Scientist: An asparagine, wedged in sequence between a phenylalanine and an isoleucine, stands out at this site on RNA polymerase sigma70 factor from Bacteroidota.

The target is: MNKIIEGCQNNEQSSQRRLYELYAKRMVAVCLRYTDDYEIARDLMHDGFIKVFHCIADYRGYGSFEGWLRRIFVNLSLDYIKKRINRVDIEQVDCLSERERDDFSLTQDIDTMAIYDAIKQLPEVARTIFNMFNIDGYSIKEIGEQLNMSSEAVRSQHSRAKERLRRILMKE

The starting minibinder is: MKSSRKERREKIVDKLDNFLDRQERYVEDFYDNPDPSDEEKEEFRSAHRINFPEFFEVLSKLRRQ

This is the structural model for those sequences.
């Protein structure tokens, strides 16, 4: 791993290809849990790796390398989501937004698939809030600032997201 | 057979609820006291403590036992 990171920091194409091979499936899964559209998630994943190779010289070795990677892909996914949300009332988006889940699985574990699939079935705003708070470690306050929502509205949507996940997982 | 699958799903949901409750408290505690700097937030979000793949891997192992 450290040799691969050093090779990427020196712009070695073999190291860049190896890093992509190791993490591409995981990073498209990160984007997919936000976007629920595999084509968009793949595009974000490719753009993300371009940014990774641009920024990897700045990686200081603190914390998890996969965590550092994931932050880049989370930020790209959020940038995409925020552009969509800024055009429509968030409450109205929940009523209008309907996206068929992508049946293409990026995991090999059946239980992991069921949980990813349940998250993908959430309405976009609820899914975004669940991902930001529970998975990616944002505060309720910061979620509200980024999504242009009150903290009260964020907490309400988060509560609905958890209840909906519970129902989906209990069905099957 | 159906009963066994329903019981397994209920155990998964209970474990998920418990994990989410603990994780949400962990996240809230980080942000509430003291108010973290931007650098502290960056490190927190980069740490694997909230890593989604590790969360589901642990749940999968618990279900197989």
């Amino acid at each position: 791993m450290n040799k691969i990171i050093e090779g990427c920091q020196n712009n070695e194409q073999s190291s860049q290809r190896r890093l992509y091979e190791l993490y591409a499936k995981r990073m498209v899964a990160v984007c997919l849990r936000y976007t629920d559209d595999y084509e968009i998630a793949r595009d974000l994943m490719h753009d993300g790796f371009i940014k990774v190779f641009h920024c990897i010289a700045d990686y200081r070795g603190y914390g998890s390398f996969e965590g550092w990677l994931r932050r880049i892909f989370v930020n790209l996914s959020l940038d995409y989501i925020k552009k969509r949300i800024n055009r429509v009332d968030i409450e109205q988006v929940d009523c209008l937004s309907e996206r068929e889940r992508d049946d293409f699985s990026l995991t090999q574990d059946i239980d992991t698939m069921a949980i990813y699939d349940a998250i993908k079935q959430l309405p976009e705003v609820a899914r975004t809030i669940f991902n930001m708070f529970n998975i990616d470690g944002y505060s309720i306050k910061e979620i509200g600032e980024q999504l242009n929502m009150s903290s009260e509205a964020v907490r309400s949507q988060h509560s609905r997201a958890k209840e909906r996940l519970r129902r989906i997982l209990m069905k099957e | 057979m159906k009963s066994s699958r329903k019981e397994r799903r209920e155990k998964i949901v209970d474990k998920l609820d418990n994990f989410l409750d603990r994780q949400e408290r962990y996240v809230e505690d980080f942000y509430d006291n003291p108010d973290p700097s931007d650098e502290e937030k960056e490190e927190f979000r980069s740490a694997h403590r909230i890593n989604f793949p590790e969360f589901f891997e642990v749940l999968s192992k618990l279900r197989r036992q």

Colleague: That is the target's Asn134, contacted by the first of the binder's two helices. All structures and binding effects here are model predictions, so experiments might disagree. Each step is compared with the parent, the best design so far.

Scientist: What do p.Ser46Asp, p.Ala47His and p.Asn51Gly do in helix 2?

Colleague: Predicted affinity falls. Ser46 and Ala47 only graze the target's Arg70, and the variant has no reliable placement. Glycine may loosen the helix, but no swap is isolated.

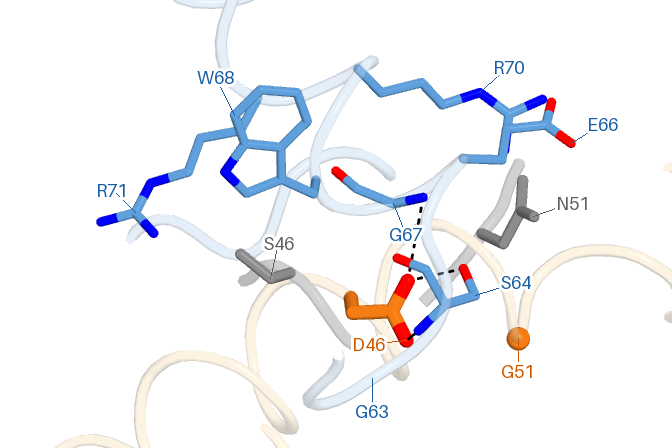
Swaps p.Ser46Asp and p.Asn51Gly near target Ser64 and Arg70, with old side chains gray, new ones orange and target residues blue. Throughout, dashed lines are the polar contacts of just the one model drawn; a bond that most other predictions lack is treated as absent in the text.

Scientist: And p.Phe44Thr, p.Ser46Tyr and p.Phe52Met, in the same helix?

Colleague: They are expected to reduce affinity. Phe44 lies against the target's Gly137, and Phe52 against its Tyr116, Ile119 and Ile135. The variant's position is uncertain, perhaps because both rings' nonpolar contacts are gone.

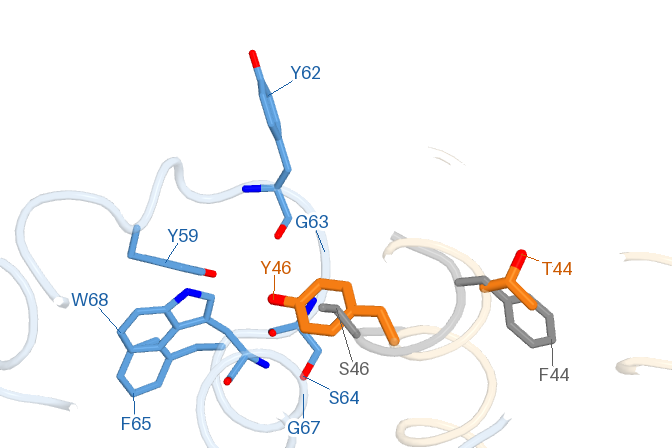
Swaps p.Ser46Tyr and p.Phe44Thr overlaid on the parent's pose, near target Tyr62 and Ser64.

Scientist: What about p.Glu10Asp and p.Asp21Gln in helix 1, with p.Arg64Met in helix 2?

Colleague: Predicted affinity holds steady. Position 10 leaves the target's Met170 and position 21 loses its salt bridge to Lys162, suggesting both contacts are dispensable. Binder position 64 has no lasting partner either way.

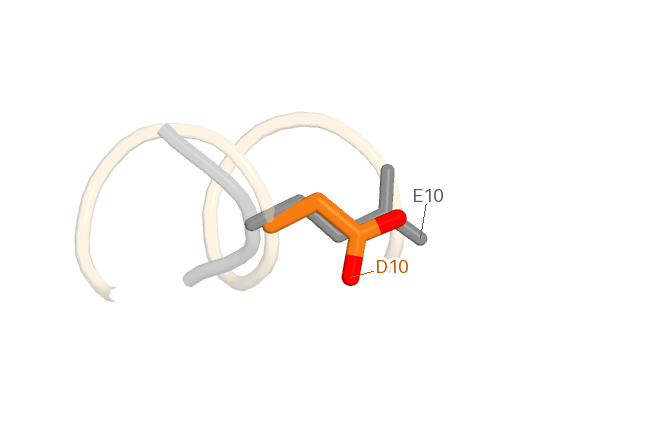
Swap p.Glu10Asp, with the old binder overlaid on the new pose.

Scientist: Then p.Ala47Arg and p.Arg64Lys?

Colleague: Again, predicted affinity is about unchanged. Neither new side chain engages the target, though the binder's Ser46 gains a backbone hydrogen bond with target Arg70.

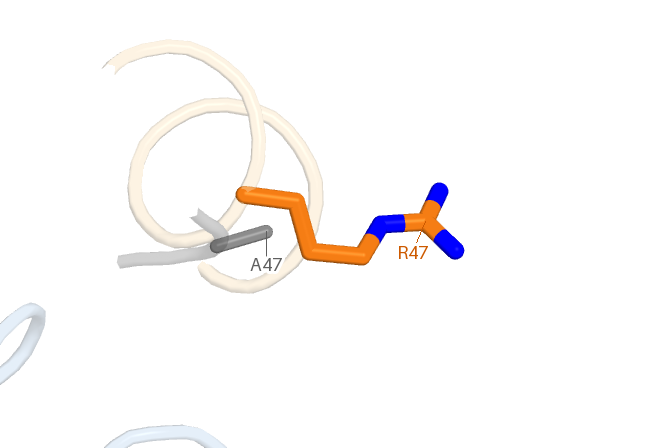
Swap p.Ala47Arg, with no target residue close enough to draw.

Scientist: How do p.Leu20Ala, p.Phe56Tyr and p.Ser60Asn fare?

Colleague: This is expected to be a weaker binder, and it cannot be placed reliably. In the parent, Leu20 meets the target's Phe130 and Asn134, Phe56 its Ile115 and Tyr116, and Ser60 hydrogen-bonds to its Asp109. Shrinking leucine or adding a hydroxyl could each spoil a greasy contact.

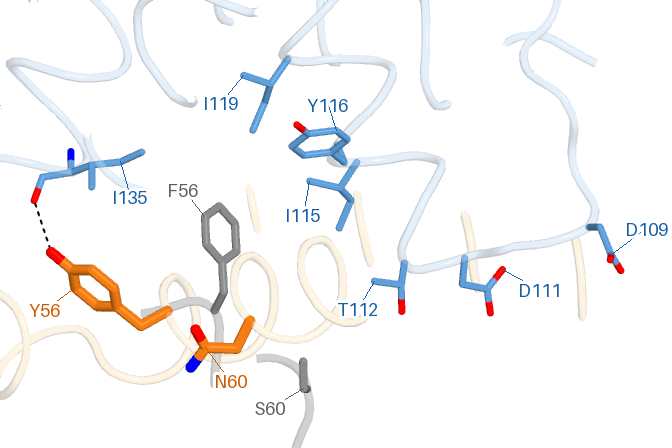
Swaps p.Phe56Tyr and p.Ser60Asn near target Asp109, Ile115 and Tyr116.

Scientist: And p.Arg5Tyr with p.Tyr31Ile, at opposite ends of helix 1?

Colleague: Predicted affinity falls, and the binding position becomes unclear. Arg5 has no stable partner, whereas Tyr31 lies along target Gly137 to Ser139 and hydrogen-bonds to Gly137's backbone. Isoleucine lacks the ring and hydroxyl, making it the likelier cause.

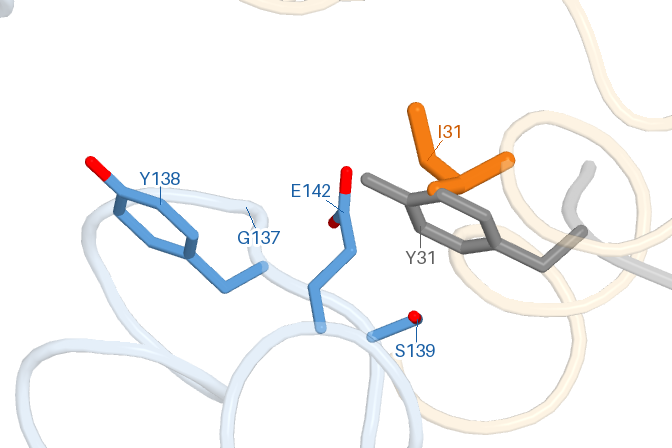
Swap p.Tyr31Ile beside target Gly137, Tyr138 and Ser139.

Scientist: What of p.Phe19Tyr, p.Arg49Phe and p.Phe56Val?

Colleague: They are expected to enhance affinity, giving a new parent. Unlike the arginine, Phe49 rests against the target's Arg70 and Ile135, plausibly avoiding charge repulsion while burying nonpolar surface. Val56 keeps target Ile115 and Tyr116, and Tyr19 brushes Asn134.

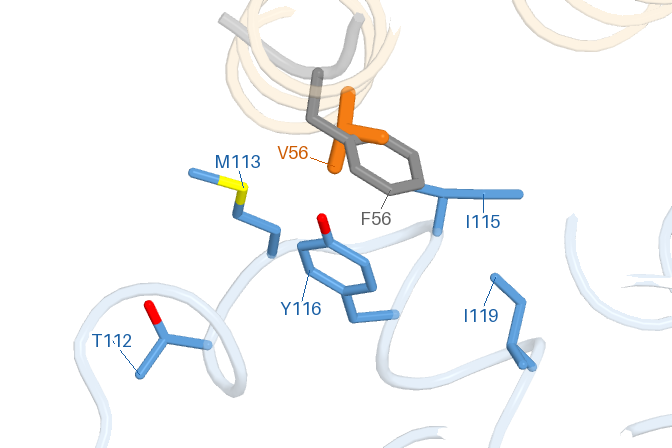
Swap p.Phe56Val near target Met113, Ile115 and Tyr116.

Scientist: Next, p.Asp17Ser, p.His48Ser and p.Arg63Glu?

Colleague: Predicted affinity falls. Binder positions 17 and 63 lose salt bridges to the target's Arg166 and Glu172, respectively. Ser48 gives up histidine's hydrogen bond to Asn134's backbone and its contact with Gly137. Any of these losses could contribute.

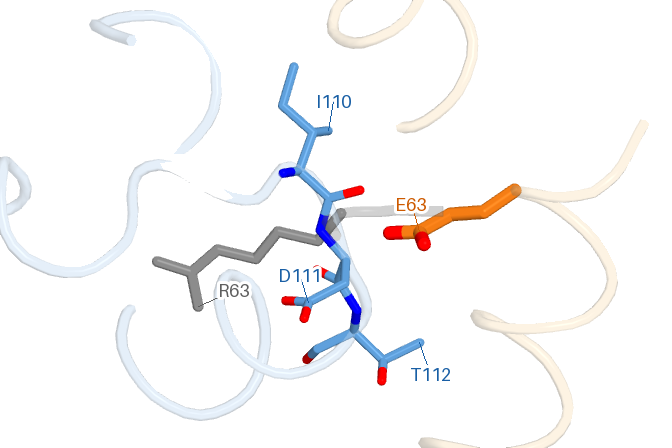
Swap p.Arg63Glu near target Ile110 and Asp111, with the old binder overlaid on the new pose.

Scientist: And p.Leu20His, p.Val56Trp and p.Ser60Val?

Colleague: Expect a far weaker binder, with no dependable placement. Polar histidine replaces the leucine against target Phe130, and tryptophan may crowd Ile115 and Tyr116, where valine fits. Ser60 only skims target Met113 in the parent.

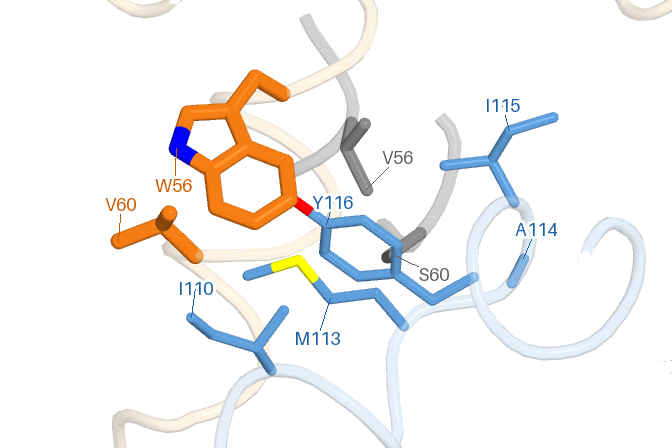
Swaps p.Val56Trp and p.Ser60Val overlaid on the parent's pose, near target Met113, Ile115 and Tyr116.

Scientist: What about p.Arg9Ala, p.Val13Ala and p.Leu20Met, all in helix 1?

Colleague: These are expected to reduce affinity. Ala9 loses the hydrogen bond to target Glu172's backbone, Ala13 offers Arg166 and Met170 a smaller side chain, and Met20 keeps Phe130 but leaves Asn134. The binder shifts, and its Glu28 loses a salt bridge to target Arg155.

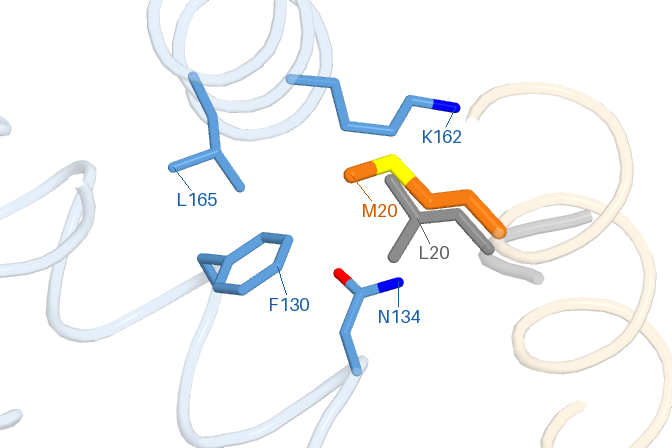
Swap p.Leu20Met near target Phe130, Asn134 and Lys162.

Scientist: How about p.Glu42Ala and p.His48Met?

Colleague: Predicted affinity rises, so both carry forward, although Ala42 gives up a salt bridge to target Arg71. Met48 trades a hydrogen bond for close contact with Asn134 and Gly137, perhaps filling space that serine could not. The binder's Ile12 and Leu16 also gain nonpolar contacts with target Leu169 and Leu165, respectively.

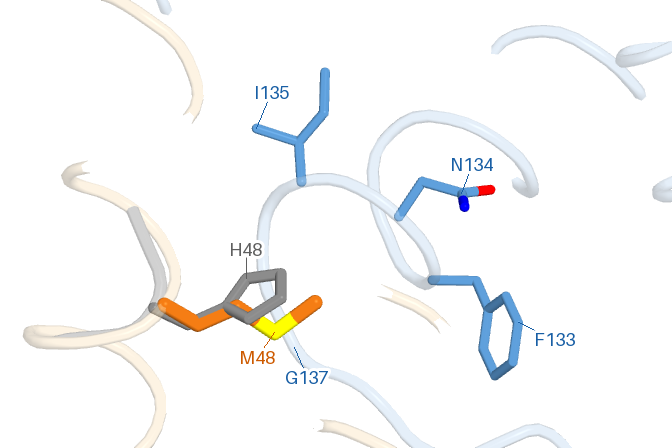
Swap p.His48Met beside target Asn134 and Gly137.

Scientist: And p.Arg9Lys with p.Phe49Tyr?

Colleague: This is expected to be a stronger binder and becomes the parent. The contacts don't explain why: Tyr49 keeps the target's Arg70 and Ile135, while Lys9 still touches Met170 but loses the hydrogen bond to its backbone.

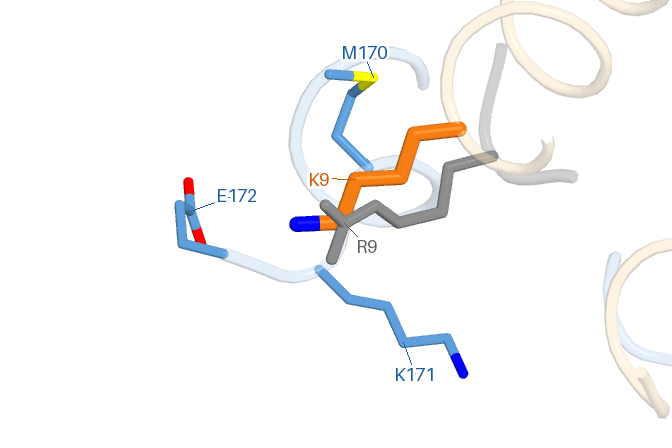
Swap p.Arg9Lys near target Met170, Lys171 and Glu172.

Scientist: What follows from p.Tyr49Phe, p.Pro53Leu and p.Arg63Glu?

Colleague: Predicted affinity rises, and all three stay. Phe49 keeps the same partners, so either ring seems acceptable. Glu63, previously part of a losing set, now hydrogen-bonds to target Ala114's backbone. Leu53 makes no lasting contact, but replacing proline may steady helix 2.

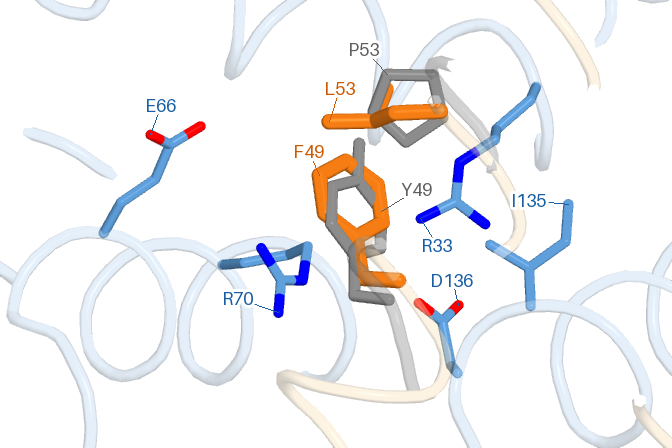
Swaps p.Tyr49Phe and p.Pro53Leu, with target Arg70 and Ile135.

Scientist: Then p.Asn18Ser and p.Gln23Arg in helix 1?

Colleague: They are expected to reduce affinity. Position 18 stays unengaged, and Arg23 keeps glutamine's hydrogen bond to target Asn134's backbone. Arginine also leans on that residue while the binder's Met48 loses it, so crowding is possible.

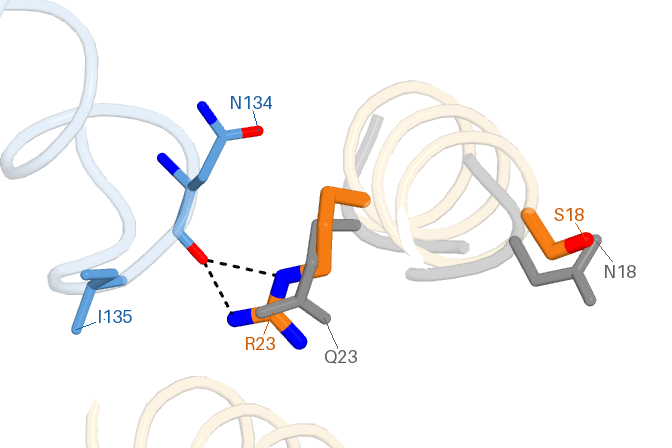
Swaps p.Gln23Arg and p.Asn18Ser, with target Asn134 and Ile135.

Scientist: And p.Arg45Gln, p.Ser46Asp and p.Leu59Val?

Colleague: Together they are expected to enhance affinity, making this the parent. Gln45 gives up a salt bridge to target Glu142, but removes a like charge near Arg71 and hydrogen-bonds to Asp136's backbone. Asp46 hydrogen-bonds to target Ser64 and forms a salt bridge with Arg70, so its earlier setback may reflect the accompanying swaps or a different parent. Val59 keeps target Ile115.

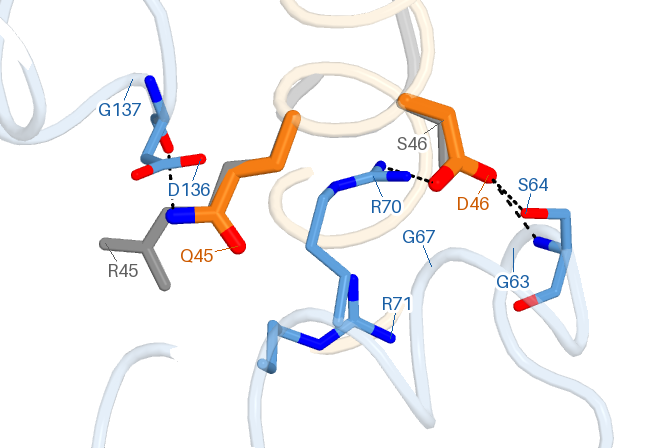
Swaps p.Arg45Gln and p.Ser46Asp near target Ser64, Arg70, Arg71 and Asp136.

Scientist: What do p.Lys9Arg, p.Leu16Phe and p.Tyr19Phe do?

Colleague: Predicted affinity is essentially level, so the parent stays. Arg9 adds a hydrogen bond to target Glu172's backbone and Phe16 reaches Phe130, but Phe19 loses tyrosine's hydrogen bond to Asn134. Gains and losses may cancel.

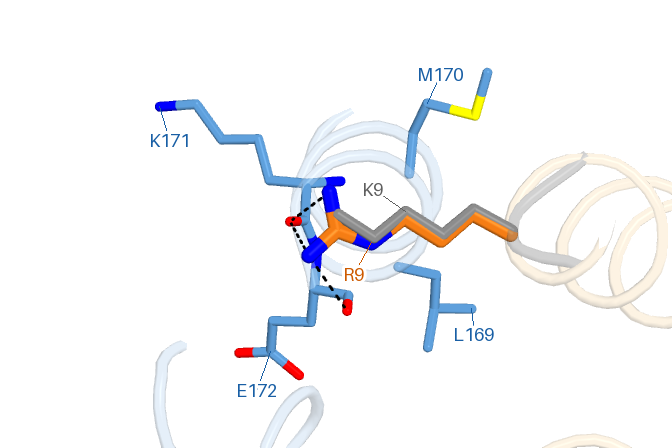
Swap p.Lys9Arg beside target Met170, Lys171 and Glu172.

Scientist: Which design comes out best?

Colleague: The one completed by p.Arg45Gln, p.Ser46Asp and p.Leu59Val. It has a confidently modelled interface and is expected to be a far stronger binder than the start.

Its sequence is: MKSSRKERKEKIVDKLDNYLDRQERYVEDFYDNPDPSDEEKAEFQDAMFINFLEFVEVVSKLERQ

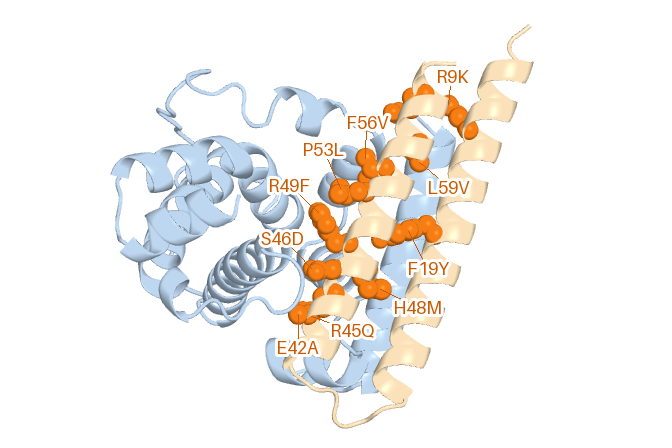
The final complex, with the target pale blue, the binder pale orange and side chains that differ from the start as orange spheres.

Scientist: So what does this target want?

Colleague: Since swaps come in groups, single preferences are inferences. In helix 1, the predictions favor nonpolar side chains at 12, 13 and 16 against target Leu165, Leu169 and Met170, with Leu20 against Phe130. They keep Asp17 opposite target Arg166, Tyr19 and Gln23 bonding to Asn134's backbone, and Tyr31 along the Gly137 loop.

In helix 2, they favor Phe44 and Met48 against target Gly137, rings at 49 and 52 around Ile135, and compact valines at 56 and 59 by Ile115. Neutral Gln45 and acidic Asp46 suit the target's Arg70 and Arg71. They argue against positive charge facing those arginines, replacing Leu20 or Tyr31, and anything bulkier than phenylalanine at 56.